Substitutions in a nanobody against a pentapeptide repeat protein

The target was a pentapeptide repeat-containing protein from Oxynema.

Target sequence: MNKILGVTTTLLSSLCFAVDAGYAVNPNHLQQLLATNECRYCDLSGADLTGVDLREADLIGTNLRKAILDEADLTDANLTGADLQSASAIAANLFSAKLTNANLTAVNFHQAILVSTDLTGADLTGAILTEVTGLEEVR

Starting nanobody, numbered sequentially rather than by an antibody scheme: EVQLVESGGGLVQAGGSLRLFCAASGFTVSDYVMAWLRQAPGKRREWVALIFSDGSTKYADSVKDRFTISRDNAKNTVSLQMNSLKPEDTAIYFCARNDLRGRPLWGQGTQVTVSS

A model of the two together, with the target as the first chain:
């Protein structure tokens, strides 16, 4: 089943919403991700990926600054070297995801699942890690 | 040097019980969040149980009230008591160490097969 089910299709059908927000997501890269589950070195900054199924997605080096990944399923996703600075990942599932060398500064991980997540070399400065599953909360 | 070795798997009938053990070397289990994960044939690996450094525990909904994770700090081991086993619990079970600073570590796994 492709990943552009009703939620994501509704967001795309609401093109005026994206234009009205004054901040254009790269529509080609978003479509590529939703259609193929692969978007290496893409520009997905500001993208609304709420609740999207991104399991095993290849997101190496992707720009996800200020993206909304709330409730997204990123199980086994490869986010090596990705830039998630100031992204929201509330209640996101990052089980077994690879975040090696990722920029995670100021990311909101409130209630995220971080079990078996590879955080080697990641920058978590300013990240919110309250109520996470799988790691001790950091203060 | 850092290793996790799982044991105690086997064949058991539905409704039965089994206890898994995880021996850790090269680090102290009580310094980390320790987990049991499992991978059923043709399925993704999933987490089933956690034990935190303070001794508190958390369970996946699918095993809650049937499985109990525990830790023996003197032996540097983590255990998983599995009761009321179902065929759906058939999987390779892995002991894992979670670490905020780095790469997760897990062992070779131990096979649990639950027959009907």
């Amino acid at each position: 089943m492709n990943k552009i089910l009703g939620v994501t299709t509704t967001l795309l059908s609401s093109l005026c919403f994206a234009v009205d927000a004054g901040y254009a997501v790269n529509p080609n890269h978003l479509q590529q991700l939703l259609a193929t589950n692969e978007c290496r070195y893409c520009d997905l900054s500001g993208a609304d990926l709420t609740g999207v199924d991104l399991r095993e997605a290849d997101l190496i080096g992707t720009n996800l600054r200020k993206a909304i990944l709330d409730e997204a399923d990123l199980t086994d996703a490869n986010l090596t070297g990705a830039d998630l600075q100031s992204a929201s990942a509330i209640a996101a599932n990052l089980f077994s995801a690879k975040l090696t060398n990722a920029n995670l500064t100021a990311v909101n991980f409130h209630q995220a699942i971080l079990v078996s997540t590879d955080l080697t070399g990641a920058d978590l400065t300013g990240a919110i890690l309250t109520e996470v599953t799988g790691l001790e909360e950091v203060r | 040097e850092v290793q996790l070795v799982e044991s105690g798997g086997g064949l058991v009938q539905a409704g039965g019980s089994l206890r898994l053990f995880c021996a850790a070397s090269g680090f102290t289990v009580s310094d980390y969040v320790m987990a049991w994960l499992r991978q059923a044939p043709g399925k993704r690996r999933e987490w089933v149980a956690l034990i935190f450094s303070d001794g508190s525990t958390k369970y996946a909904d699918s095993v809650k009230d049937r499985f109990t994770i525990s830790r023996d700090n003197a032996k540097n081991t983590v255990s998983l008591q599995m009761n009321s086993l179902k065929p759906e619990d058939t999987a390779i079970y892995f002991c894992a160490r979670n670490d905020l600073r780095g790469r997760p570590l897990w062992g070779q796994g131990t096979q649990v097969t639950v027959s009907s």

Every structure and every verdict on binding that follows was predicted by computer, and none was measured.

1. The first variant changed the binder's Ser53 to Thr, in CDR2. The serine hydrogen-bonded to the target's Glu136 through both its backbone and its side chain. The predicted effect was negative, so the starting design remained the parent, the best design so far and the basis for the next variant. The threonine version could not be placed on the target with confidence. Threonine keeps the hydroxyl, which suggests that its extra methyl group disturbed the hydrogen-bond geometry.

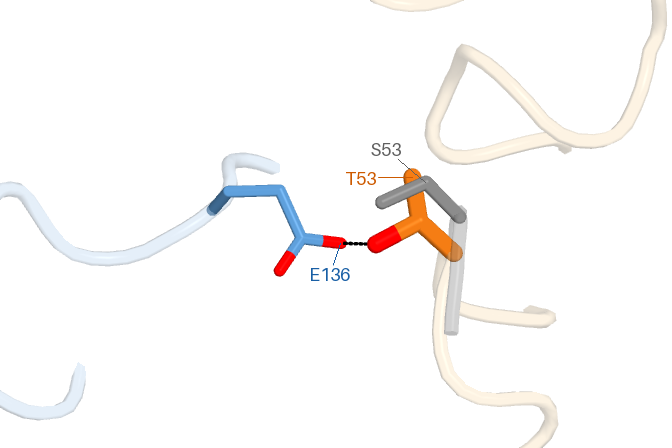
Ser53 to Thr beside the target's Glu136, with the old side chain in gray, the new one in orange and target residues in blue. Only one of the repeated predictions is pictured each time, with dashes for its possible hydrogen bonds; the text counts only contacts that most of the models share.

2. In CDR1, Val33 to Ile lengthened a binder side chain that rested against the target's Gly134, Leu135 and Glu136. Here the predicted effect was strongly negative. No reliable binding arrangement emerged. Both residues are branched and hydrophobic, so size was the likelier problem, with valine perhaps already filling the available space.

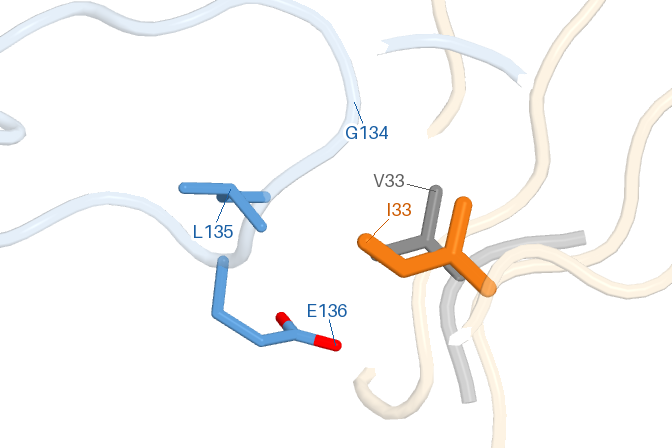
Val33 to Ile, with the target's Gly134, Leu135 and Glu136.

3. The binder's Pro104, in CDR3, lay along the target's Ser116, Thr117 and Asp118. Changing Pro104 to Asp had a large negative predicted effect, and the position of the nanobody became uncertain. The substitution may have cost the loop its rigidity while also bringing a negative charge near the target's Asp118.

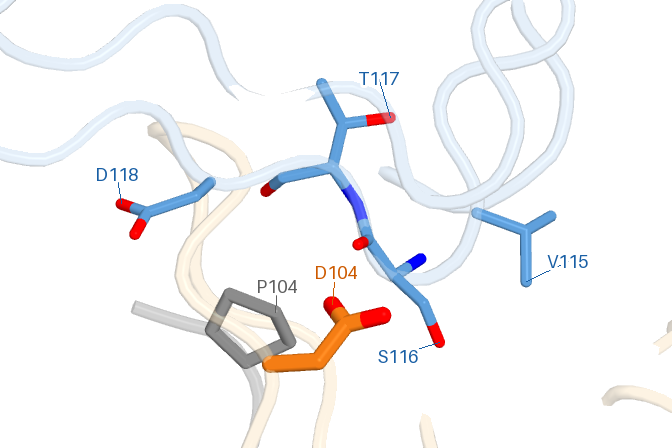
Pro104 to Asp, laid onto the parent's pose beside target residues Val115 to Asp118.

4. Also in CDR3, Asp99 to Glu extended an acidic residue that only grazed the target's Leu135. The predicted effect came out negative. There was no trustworthy model of the new complex, and so slight an original contact does little to explain the loss.

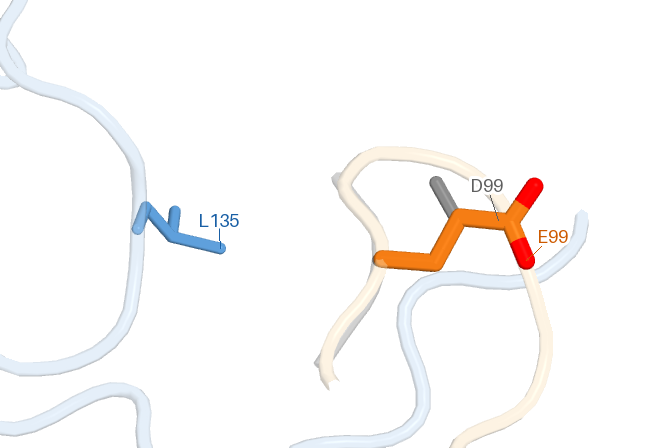
Asp99 to Glu near the target's Leu135.

5. Asn98 to Leu replaced a CDR3 residue that leaned on the target's Val115 and hydrogen-bonded to the backbone of its Ser116 and Gly134. The predicted effect was sharply negative, with no convincing placement on the target. Leucine is about the size of asparagine but its side chain cannot form hydrogen bonds, so it probably left those backbone groups without a partner.

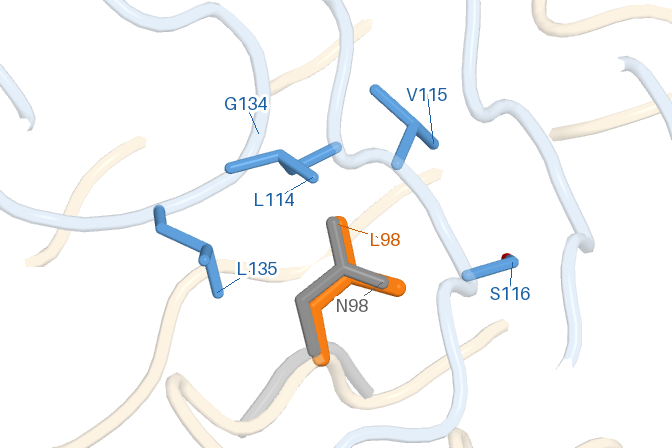
Asn98 to Leu, overlaid on the parent's pose, with target residues including Val115, Ser116 and Gly134.

6. Phe52 to Tyr added a hydroxyl to a CDR2 ring that sat against the target's Glu136. The predicted effect was positive, and this variant became the parent. In place of the old contact, Tyr52 made a hydrogen bond to the backbone of the target's Gly134. The gain plausibly came from adding that polar anchor while keeping the aromatic ring.

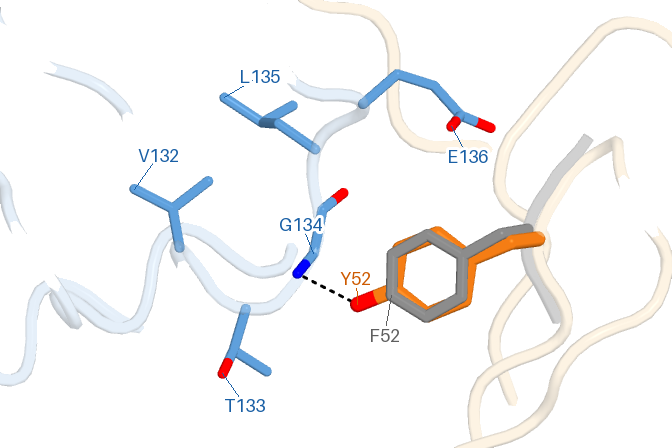
Phe52 to Tyr alongside the target's stretch from Val132 to Glu136.

7. With Tyr52 now in place, Leu50 to Gln altered a CDR2 residue in contact with the target's Val115. A strongly negative predicted effect followed, and the complex could not be modelled with confidence. Leucine against valine is a hydrophobic pairing, and a polar amide was probably a poor fit for it.

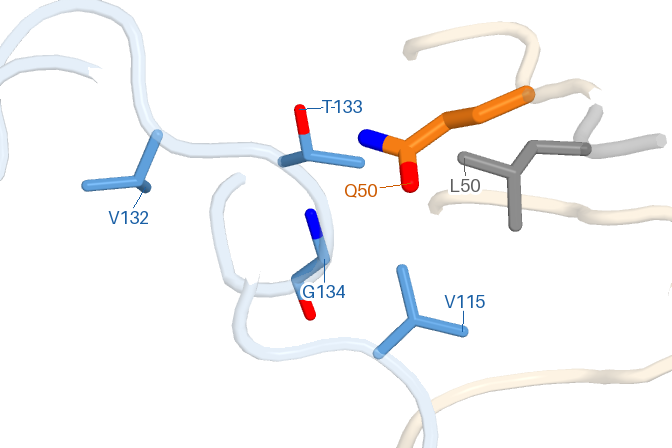
Leu50 to Gln, with the target's Val115, Val132, Thr133 and Gly134.

8. Leu50 to Tyr put an aromatic ring at the same binder position, where leucine met the target's Val115. The predicted effect was again strongly negative. No dependable pose was found, possibly because the ring was too bulky. Taken with the glutamine result, this suggested a site that needs both a nonpolar side chain and one of roughly leucine's size.

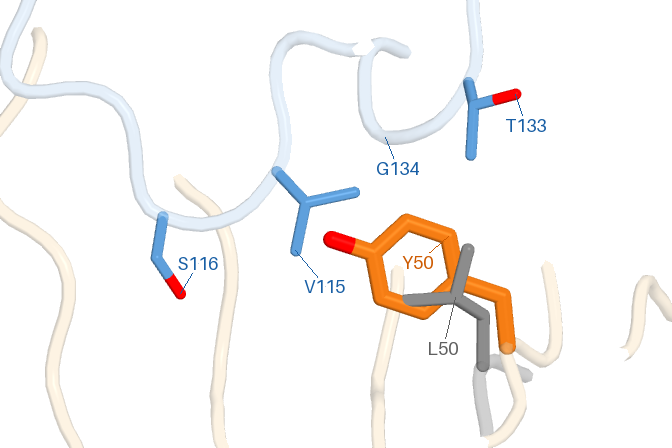
Leu50 to Tyr, with the target's Val115, Ser116, Thr133 and Gly134.

9. Further along CDR2, the binder's Lys58 lay against the target's Thr133 and hydrogen-bonded to it. For Lys58 to Gln, the predicted effect was roughly neutral, and the parent kept its lysine. Glutamine lost the hydrogen bond and only brushed Thr133. That bond therefore seemed to contribute little, a reminder that a contact seen in a model need not be an important one.

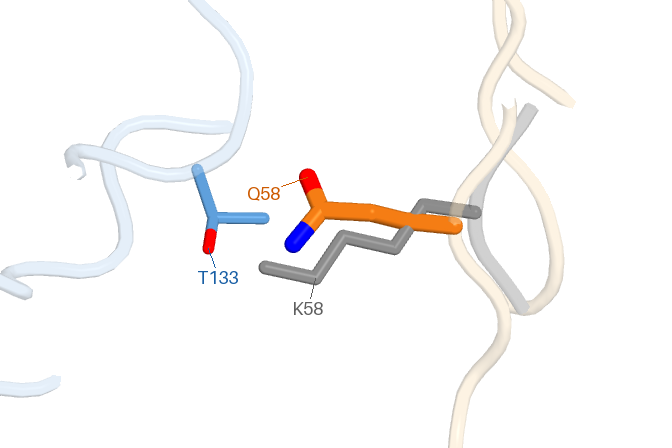
Lys58 to Gln next to the target's Thr133.

10. Asn98 to Ser shortened the CDR3 side chain that, in this parent, hydrogen-bonded to the backbone of the target's Ser116 and Gly134. The predicted effect was negative. Serine nevertheless bonded to the same backbone partners, so the contacts alone do not account for the drop. Its shorter reach may have given poorer geometry or left some space unfilled.

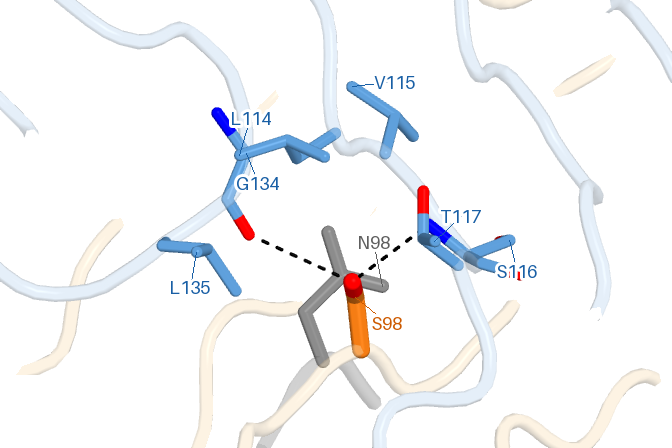
Asn98 to Ser among target residues including Ser116, Thr117 and Gly134.

11. Asn98 to Leu was then made on the Tyr52 parent, replacing the amide that bonded to the target's Ser116 and Gly134 backbone. As on the starting design, the predicted effect was large and negative. The nanobody again had no well-defined placement, so the hydrogen bond from Tyr52 apparently could not make up for a nonpolar residue here.

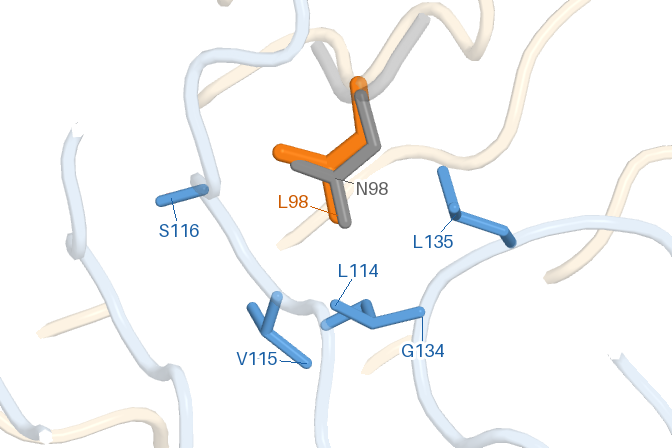
Asn98 to Leu, laid onto the Tyr52 parent's pose, with target residues including Ser116, Gly134 and Leu135.

12. Asn98 to Lys offered a long, positively charged side chain to those same target backbone groups at Ser116 and Gly134. Its predicted effect was strongly negative, and no credible complex resulted. Lysine can donate hydrogen bonds, but it was probably too long, or its charge too costly to bury. Across the substitutions at this position, small and polar serine did the least harm, and none matched asparagine.

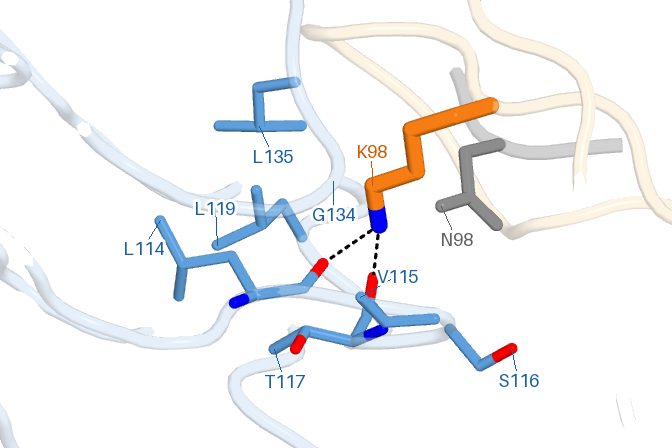
Asn98 to Lys, with target residues including Ser116, Leu119 and Gly134.

13. Asp99 to Ala trimmed the neighbouring CDR3 residue, which made only a glancing contact with the target's Leu135. This substitution had a positive predicted effect, giving a new parent that carried both Tyr52 and Ala99. Alanine's contact with Leu135 was just as marginal, so no new interaction explained the gain. Since glutamate had hurt, one reading is that an acidic group was unwelcome near this partly hydrophobic, partly acidic surface. Alanine may also have suited the shape of the loop.

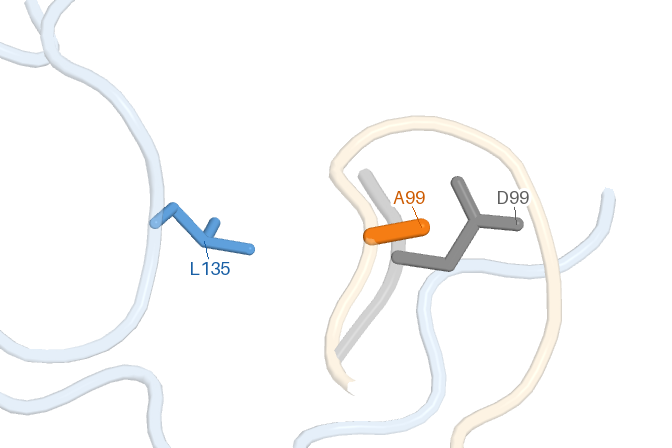
Asp99 to Ala near the target's Leu135.

14. On that parent, Leu100 to Tyr enlarged a CDR3 residue nestled against the target's Leu124 and Leu135. The predicted effect proved negative. Tyrosine kept those contacts and also reached the target's Leu129 and Val138, so touching more of the target did not make a better design. A rigid ring with a polar tip may have suited this aliphatic patch less well than leucine did.

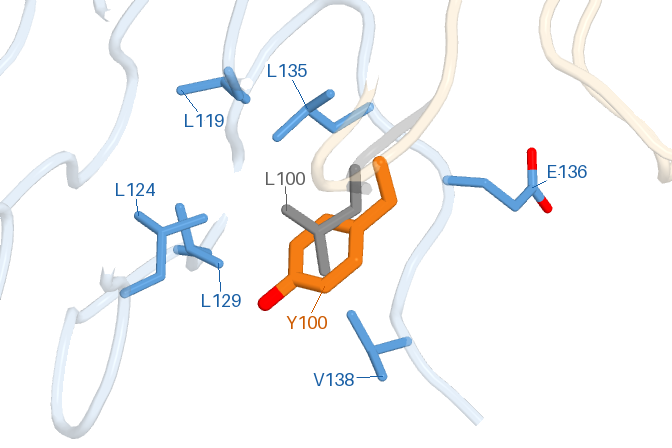
Leu100 to Tyr, with target residues including Leu124, Leu129, Leu135 and Val138.

15. Val33 to Ile was made with Tyr52 and Ala99 present, where the CDR1 valine still met the target's Gly134, Leu135 and Glu136. The predicted effect was negative, though less severe than on the starting design. This time the complex held together in the model, and isoleucine touched the same residues. The improved parent may have tolerated the extra bulk better, but valine was favored in both backgrounds.

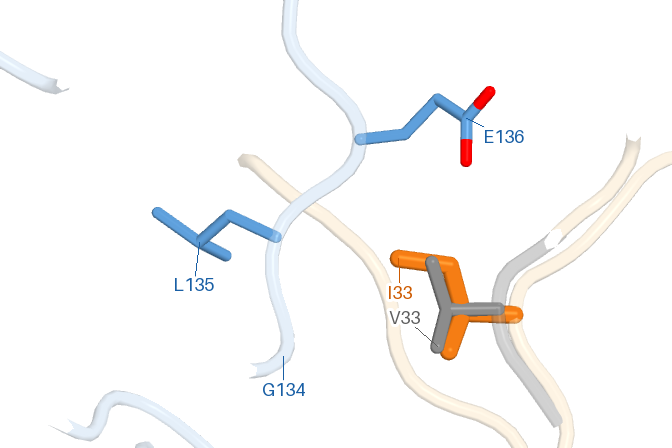
Val33 to Ile in the design carrying Tyr52 and Ala99, with the target's Gly134, Leu135 and Glu136.

16. Arg103 to Ile replaced a CDR3 residue whose backbone hydrogen-bonded to the target's Thr120. Against the parent, the predicted effect was negative. The hydrogen bond disappeared, isoleucine scarcely reached Thr120, and the binder's adjacent Pro104 lost its contact with the target's Thr117. Because both a backbone bond and a neighbour were affected, the branched side chain probably shifted this part of the loop.

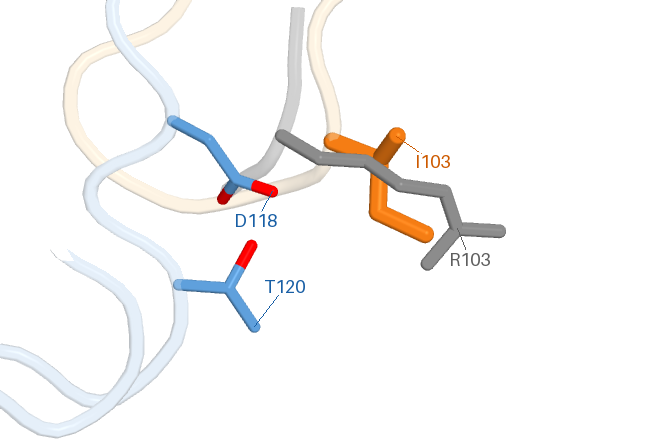
Arg103 to Ile, with the target's Asp118 and Thr120.

The best design overall was variant 13, which combined Phe52 to Tyr with Asp99 to Ala. Relative to the starting nanobody, their joint predicted effect was strongly positive, although the modelled interface was only moderately confident.

Final sequence: EVQLVESGGGLVQAGGSLRLFCAASGFTVSDYVMAWLRQAPGKRREWVALIYSDGSTKYADSVKDRFTISRDNAKNTVSLQMNSLKPEDTAIYFCARNALRGRPLWGQGTQVTVSS

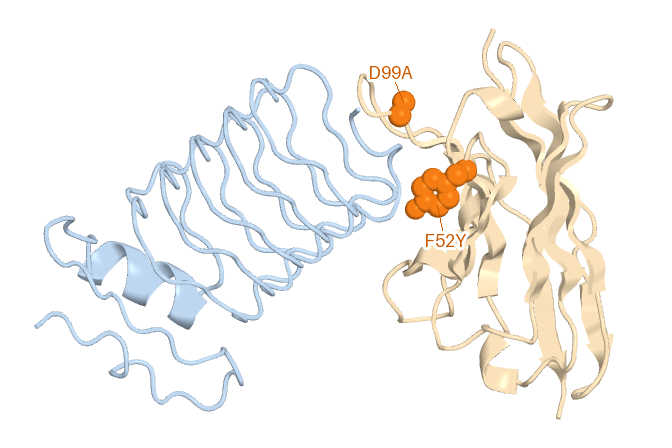
The whole final complex, with the target in pale blue, the binder in pale orange and the substituted side chains Tyr52 and Ala99 as orange spheres.

On this target's loops, the predictions favored a binder that paired hydrogen bonds to exposed backbone with closely sized nonpolar side chains. The polar anchors were the binder's Asn98, bonding to the backbone of the target's Ser116 and Gly134, its Tyr52, bonding to the Gly134 backbone, and its Ser53, bonding to Glu136. For packing, the models preferred the binder's Val33 against the target's Gly134 to Glu136, Leu50 against Val115, Leu100 against Leu124 and Leu135, and Pro104 along Ser116 to Asp118. Alanine was better than an acid at binder position 99 and arginine better than isoleucine at 103, while position 58 accepted lysine or glutamine.

The framework also took part, with the binder's Leu37, Arg45 and Trp47 gathered on the target's Phe95 and its Arg44 in a salt bridge with the target's Glu56, though no variant tested these. What the predictions argued against was extra bulk at binder positions 33, 53 and 100 and, most strongly, a polar or aromatic residue at 50, a nonpolar or long charged one at 98, and aspartate in place of the proline at 104.